# Mutating a nanobody against TsaE

The surface covered here on TsaE, a tRNA threonylcarbamoyladenosine biosynthesis protein from Bacteroidota, comprises the N-terminal strand, the following helix and the C-terminal tail.

Target: MKKVFSRVSLNDMTMVADFLATLAEKRAVFAFYGPMGSGKTTLIGKMIRIMLQQELDVTSPTFALINVYEAAKPVYHFDCYRIEKPEEALNAGIEEMLYSNAVCLIEWPEKIEALLPKNLITITLSSSDDESFRHIEINIPDHD

Starting nanobody: EVQLVESGGGLVQAGGSLRLSCVASGITLSKSITAWYRQPPGNERDWVATIFKEYTLYADSVKGRFTVSRDNAKNTLYLQMNSLEPEDTATYYCWDEYAEIWGQGTLVTVSS

The predicted pose of the binder on its target:
């Protein structure tokens, strides 16, 4: 089921992050699509701060591939931008993490498409007519 | 067993108002994510509004005209629909994200 939020302001981004963090109580894998600078890491960072109930700096783990956070259950933040072959993701243990009891927040999920579970939540960010706003589409599959 | 039961649909003139109700049993709405969807005749279900915690979210087509609310004591979700247009004609459904269950729906017809 698809939810579309046109003209998402900065304040609305916090509300969207809270919505996604609330879903993470029951859902595990969240795939964030969108071009560089679309706000993926900002939204993920807000989610992580909510889930951990901490004020911390969240940056994309582009070089490290994965950042790990310890909430009520583990939270994995993946940045697949530099993955060129699926073997790199397998060697890093990403497939095991995707099927664990952890929350997985994935940037550049198209780089590991073959490893993604079928019932993941997808979030697509794009520019709105006003550069201060974002268009956000959230697809939540009917079955987990 | 989880149930959602919608009511309050009917025939209304364009520009009019209507309030829909969704009574929940088997779940506590204040601890869930609950939404209104609508299905126009011969079309797919479209998202209308969502409520969770203190937040309300609206589709662009209804923003400013519709208000979703929740009465926790009655475990009931409401949709106040104002300034109704013929394009609002649809069967309106209540949906719960946690239970993944639909209500039976209530028909709203807006005449021109």
């Amino acid at each position: 089921m698809k939810k579309v939020f046109s003209r998402v302001s900065l304040n609305d981004m916090t509300m969207v992050a809270d919505f996604l963090a609330t879903l993470a109580e029951k859902r595990a894998v969240f795939a964030f699509y969108g071009p560089m600078g679309s706000g993926k890491t900002t939204l993920i960072g807000k989610m992580i701060r909510i889930m951990l109930q901490q004020e911390l700096d969240v940056t994309s783990p582009t070089f490290a591939l994965i950042n790990v956070y310890e909430a009520a259950k583990p939270v994995y933040h993946f940045d697949c931008y530099r993955i060129e072959k699926p073997e790199e993701a397998l060697n890093a243990g990403i497939e095991e993490m995707l099927y664990s009891n952890a929350v997985c927040l994935i940037e550049w999920p198209e780089k590991i498409e073959a490893l993604l579970p079928k019932n993941l939540i997808t979030i697509t960010l794009s520019s709105s007519d006003d550069e201060s706003f974002r268009h956000i589409e959230i697809n939540i599959p009917d079955h987990d | 067993e989880v149930q959602l039961v919608e009511s309050g649909g009917g025939l209304v003139q364009a520009g009019g108002s209507l309030r829909l109700s969704c009574v929940a049993s088997g779940i506590t709405l204040s601890k869930s994510i609950t939404a209104w969807y609508r299905q126009p005749p011969g079309n797919e279900r479209d998202w209308v509004a969502t409520i969770f915690k203190e937040y309300t979210l609206y589709a662009d087509s209804v923003k400013g005209r519709f208000t979703v609310s929740r009465d926790n004591a009655k475990n009931t979700l409401y949709l106040q629909m104002n300034s109704l247009e013929p394009e609002d004609t649809a069967t309106y459904y209540c949906w719960d994200e946690y239970a993944e269950i639909w209500g039976q729906g209530t028909l709203v017809t807006v005449s021109s």

All structures and binding effects below are computed predictions, not experimental findings. Numbering is sequential along each chain and follows no antibody scheme. Each candidate is compared with the parent sequence, the best design so far.

## F52V and Y98R

The starting nanobody has no reliable pose, so its contacts are unknown. What happens when its Phe52 (CDR2) shrinks to valine and Tyr98 (CDR3) becomes arginine?

Prediction: The pair is expected to hurt. Losing aromatic surface may matter, but no dependable contacts confirm this.

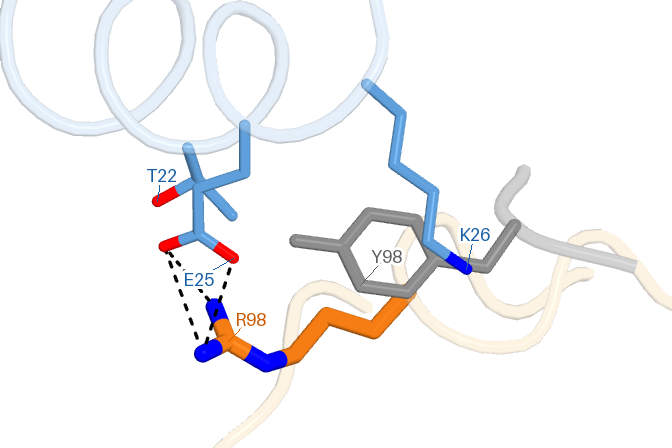
Y98R near target Thr22, Glu25 and Lys26, with the old side chain gray, the new one orange and target residues blue. Each close-up shows one of several predicted models, with close polar atoms joined by dashes; a bond that most other predictions lack is treated as absent in the text.

## F52L and L57F

What if phenylalanine and leucine trade places within CDR2?

Prediction: Modelled affinity is lower, and the pose remains uncertain.

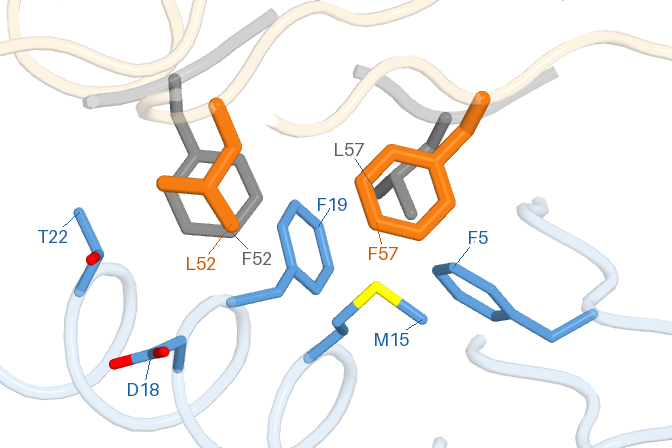
F52L and L57F near target Phe5, Met15, Asp18, Phe19 and Thr22.

## Y55H and E100W

Histidine replaces CDR2 Tyr55, and bulky tryptophan replaces acidic CDR3 Glu100. How does this candidate fare?

Prediction: These mutations are expected to hurt, with no settled pose to explain why.

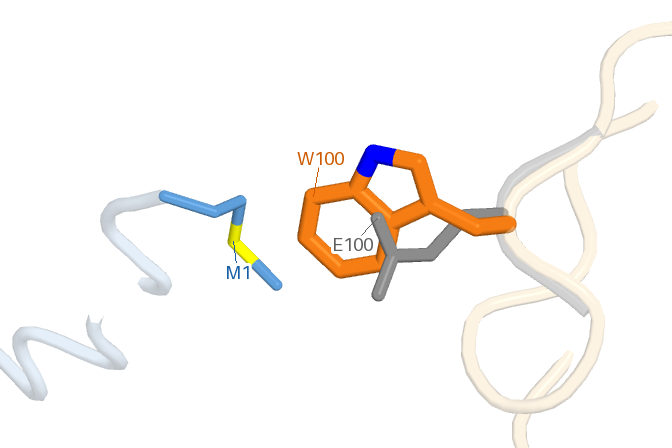
E100W near target Met1, with the old binder laid onto the new pose.

## F52L and Y98L

What if binder Phe52 and Tyr98 both become leucine, hydrophobic but ringless?

Prediction: Computed affinity is about the same and the pose still unresolved. The parent sequence stays.

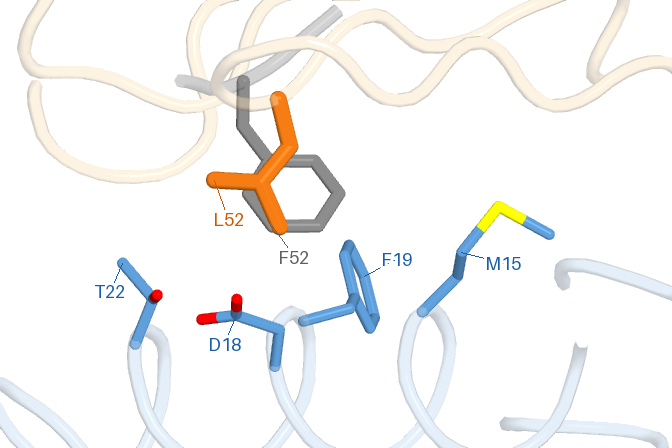
F52L near target Met15, Asp18, Phe19 and Thr22.

## T50Q

What does a longer polar side chain do in place of CDR2 Thr50?

Prediction: Glutamine lowers predicted affinity. It may fit less easily, though its contacts are unknown.

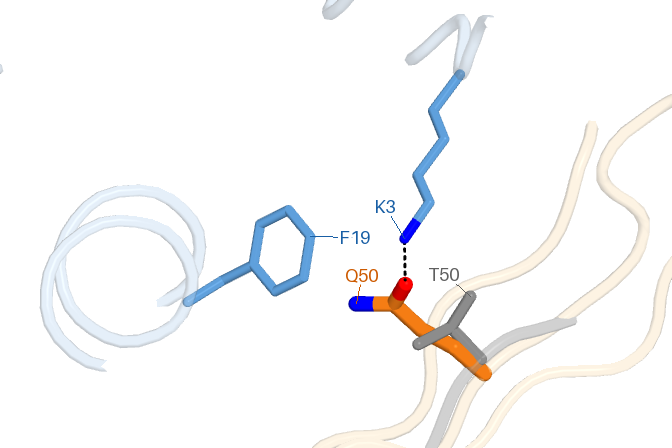
T50Q near target Lys3 and Phe19.

## L57I

Binder Leu57 becomes its isomer, branched nearer the backbone. Does shape alone matter?

Prediction: Expected affinity is higher, and L57I is carried forward. A credible pose emerges, with Ile57 against target Phe5 and Met15. Its branching probably suits this hydrophobic patch between strand and helix.

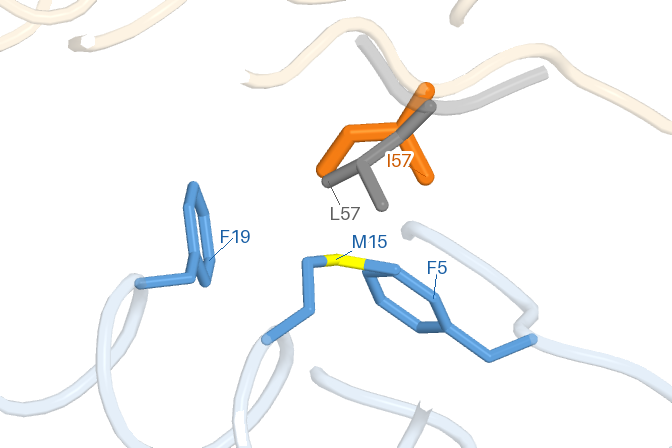
L57I near target Phe5, Met15 and Phe19.

## T28D and Y98F

CDR1 Thr28 has no consistent target contact, while binder Tyr98 rests against target Lys26. What if the first becomes acidic and the second loses its hydroxyl?

Prediction: The pair is expected to help, and both are kept. Phe98 meets target Thr22 as well as Lys26, while Asp28 makes no lasting contact. The ring may sit better on the helix, although neither mutation is tested alone.

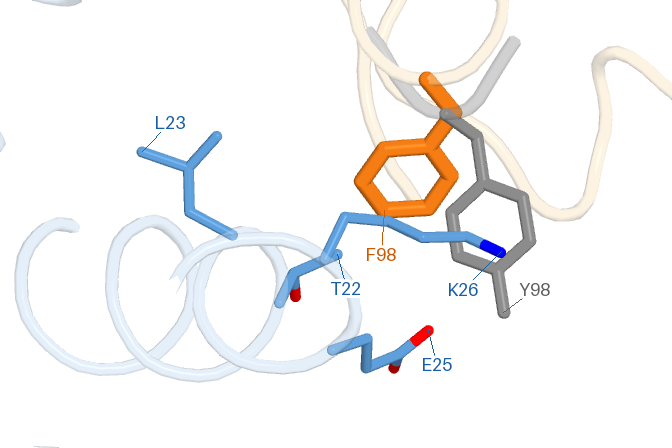
Y98F near target Thr22, Leu23, Glu25 and Lys26.

## T34V

CDR1 Thr34 also lacks a stable target contact. What does similarly sized, nonpolar valine change?

Prediction: Modelled affinity is higher, so T34V joins the parent sequence. Valine gains no steady contact, leaving the improvement unexplained.

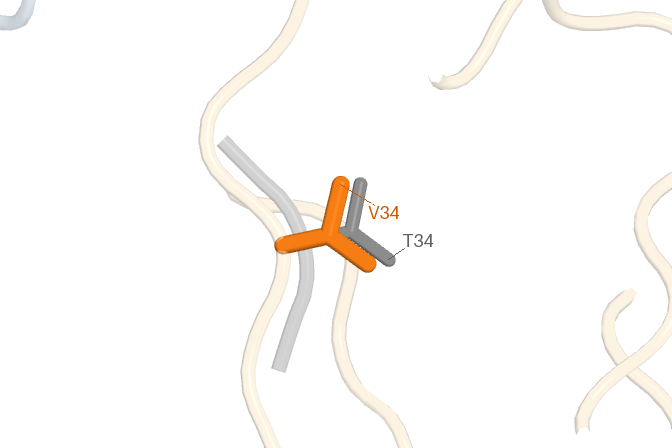
T34V, with no target residue close enough to draw.

## Y55L and E100T

Binder Tyr55 lies against target Met15 and Asp18, hydrogen bonding to the latter, and binder Glu100 touches target His143. How do leucine and threonine compare?

Prediction: Expected affinity is far lower, and the pose becomes unreliable. Leucine cannot hydrogen bond to Asp18, a plausible cause, but E100T may contribute.

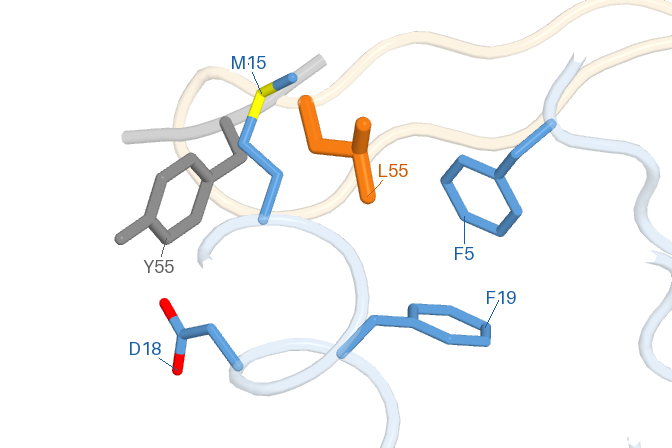
Y55L near target Phe5, Met15, Asp18 and Phe19.

## W95I and E100L

In CDR3, Trp95 touches target Lys2, and Glu100 touches target His143. What if both become aliphatic?

Prediction: Together they are expected to help, and both are retained. The pose shifts: Leu100 meets target Arg27 and Asp142, while Ile95 has no consistent partner. Binder Tyr37 and Thr50 gain hydrogen bonds to target Lys3, and Tyr37 reaches target Met1, as contacts with target Lys2, Val4 and Leu23 are lost. The benefit may come from this overall reseating.

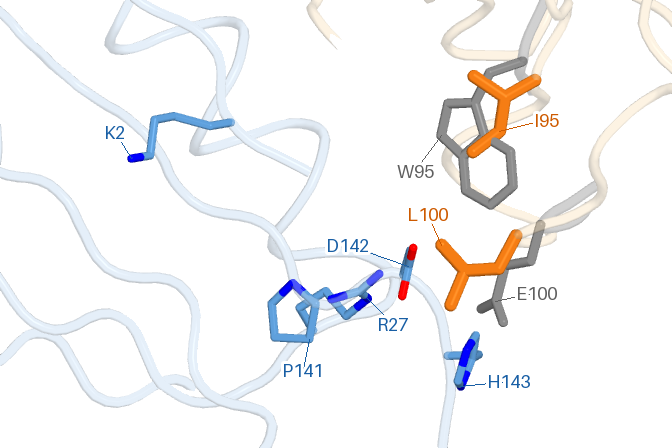
W95I and E100L near target Lys2, Arg27, Asp142 and His143.

## I57Y and E97F

Binder Ile57 covers target Phe5 and Met15, and CDR3 Glu97 forms a salt bridge with target Lys3. What do aromatic replacements do?

Prediction: They are expected to hurt badly, and no dependable pose remains. Tyrosine may crowd the hydrophobic patch, and phenylalanine cannot form the salt bridge.

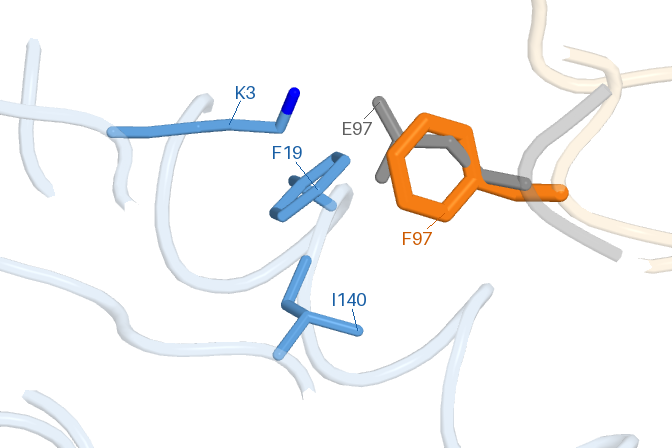
E97F laid onto the parent pose, near target Lys3, Phe19 and Ile140.

## Y55R

Binder Tyr55 still contacts target Met15 and hydrogen bonds to target Asp18. How does arginine fare here?

Prediction: Computed affinity is higher, and Y55R is adopted. Arg55 keeps both neighbours and forms a salt bridge with Asp18. Binder Lys53 switches its own salt bridge from Asp18 to target Glu25 and, like binder Phe52, gains contact with target Thr22. Pairing both acids on the helix probably explains the gain.

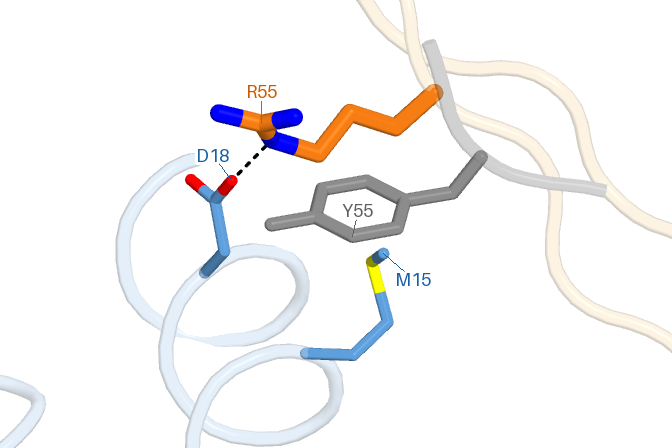
Y55R near target Met15 and Asp18.

## A35M and F98L

CDR1 Ala35 grazes target Lys3, and binder Phe98 spans target Thr22, Leu23 and Lys26. What if the first grows and the second loses its ring?

Prediction: Modelled affinity is much lower, with no trustworthy pose. Crowding near Lys3, reduced helix packing or both could be responsible.

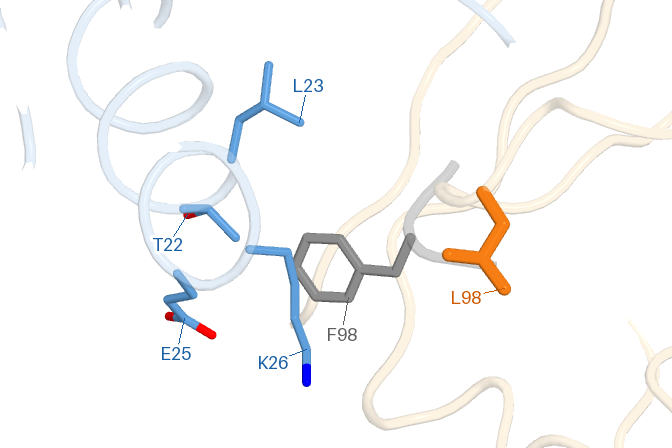
F98L laid onto the parent pose, near target Thr22, Leu23, Glu25 and Lys26.

## T50L and L100F

Binder Thr50 hydrogen bonds to target Lys3, and binder Leu100 lies against target Asp142 and His143. What follows from larger, hydrophobic replacements?

Prediction: This candidate has far lower predicted affinity and cannot be placed reliably. Losing the threonine hydroxyl is one possible cause, and extra bulk at the tail another.

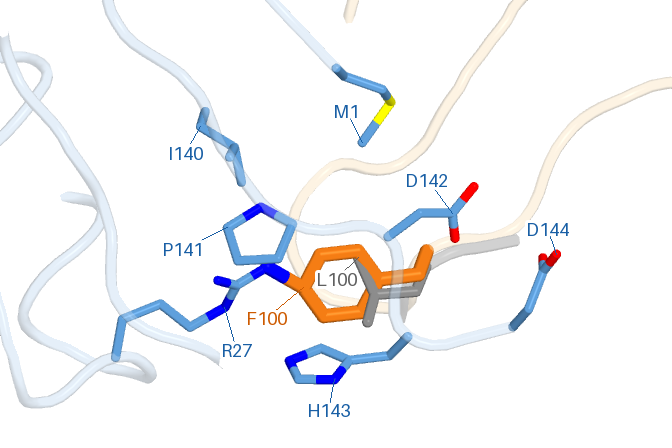
L100F near target Met1, Arg27, Asp142 and His143.

## I33L and E97K

CDR1 Ile33 contacts target Phe19, Thr22 and Leu23. Binder Glu97 touches target Met1 and pairs with target Lys3. What if one changes shape and the other reverses charge?

Prediction: The combination is expected to hurt greatly, and the pose turns uncertain. Lys97 would probably repel target Lys3, though I33L may also matter.

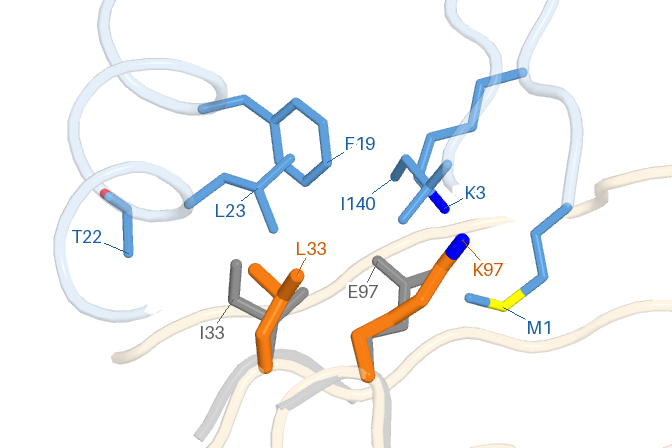
I33L and E97K laid onto the parent pose, near target Met1, Lys3, Phe19, Thr22 and Leu23.

## F98E

Binder Phe98 sits against target Thr22, Leu23 and positively charged Lys26. How does negatively charged glutamate compare?

Prediction: Expected affinity is far lower. Glu98 only brushes Lys26, binder Ile33 loses target Phe19, and binder Asp60 trades a hydrogen bond to target Ser6 for one to the backbone of target Arg7. This spot apparently rewards nonpolar packing over opposite charge.

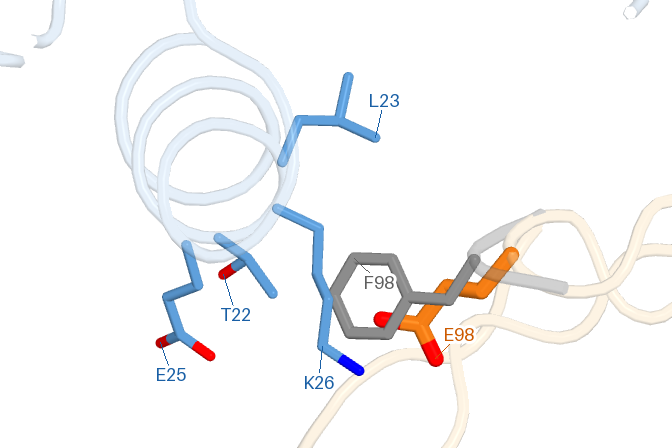
F98E near target Thr22, Leu23, Glu25 and Lys26.

## F52L and F98Q

Binder Phe52 covers target Asp18, Phe19 and Thr22, and binder Phe98 covers target Thr22, Leu23 and Lys26. What happens without either ring?

Prediction: The mutations are expected to hurt severely. Leu52 keeps the same neighbours, but Gln98 exchanges packing for a hydrogen bond to the Thr22 backbone. Binder Lys53 loses target Thr22 and Glu25, and binder Arg55 loses its packing against Asp18. Given F98E, the missing ring at 98 is a likely contributor.

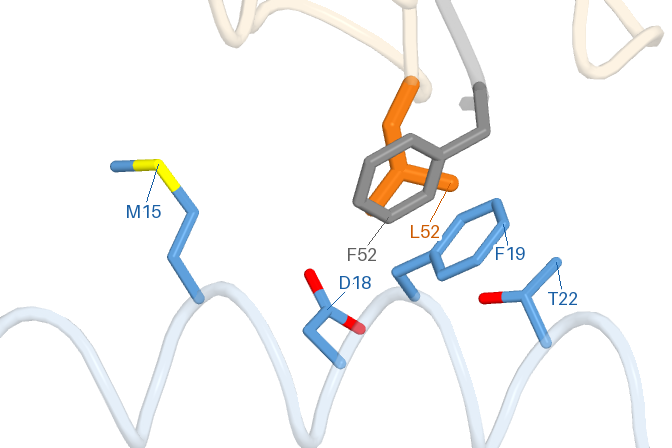
F52L near target Met15, Asp18, Phe19 and Thr22.

## The resulting design

The best design is the Y55R candidate, which also carries T28D, T34V, L57I, W95I, Y98F and E100L. Its predicted affinity is far higher than the starting nanobody's, and its interface is confidently modelled.

Final sequence: EVQLVESGGGLVQAGGSLRLSCVASGIDLSKSIVAWYRQPPGNERDWVATIFKERTIYADSVKGRFTVSRDNAKNTLYLQMNSLEPEDTATYYCIDEFALIWGQGTLVTVSS

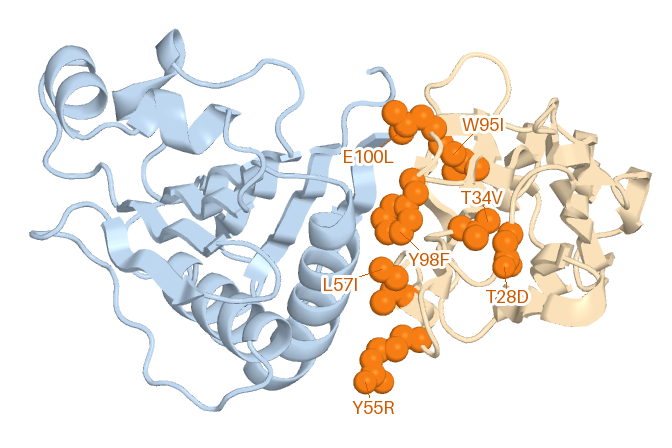
The final complex, target pale blue and binder pale orange, with side chains that differ from the start as orange spheres.

## What this target wants

Along the target helix, the predictions favor hydrophobic packing flanked by positive charges. Binder Ile33 and Phe52 cover target Phe19 and Thr22, binder Ile57 fits target Phe5, Met15 and Phe19, and binder Phe98 lays its ring on target Thr22, Leu23 and Lys26. Binder Arg55 and Lys53 pair with target Asp18 and Glu25, respectively.

On the strand, they favor polar partners for target Lys3: an acid at binder position 97 and hydroxyls from binder Tyr37 and Thr50, with framework Trp47 packed alongside. At the edges, binder Ile95 and Trp102 meet target Met1, binder Asp60 hydrogen bonds to target Ser6, and binder Leu100 rests on the tail. Valine is favored at binder position 34 despite lacking steady contact.

The predictions argue most directly against glutamate at binder position 98 and glutamine at 50. Paired mutations also suggest avoiding other ringless residues at 98, loss of the acid at 97, leucine at 50 or 55, and aromatic bulk at 57.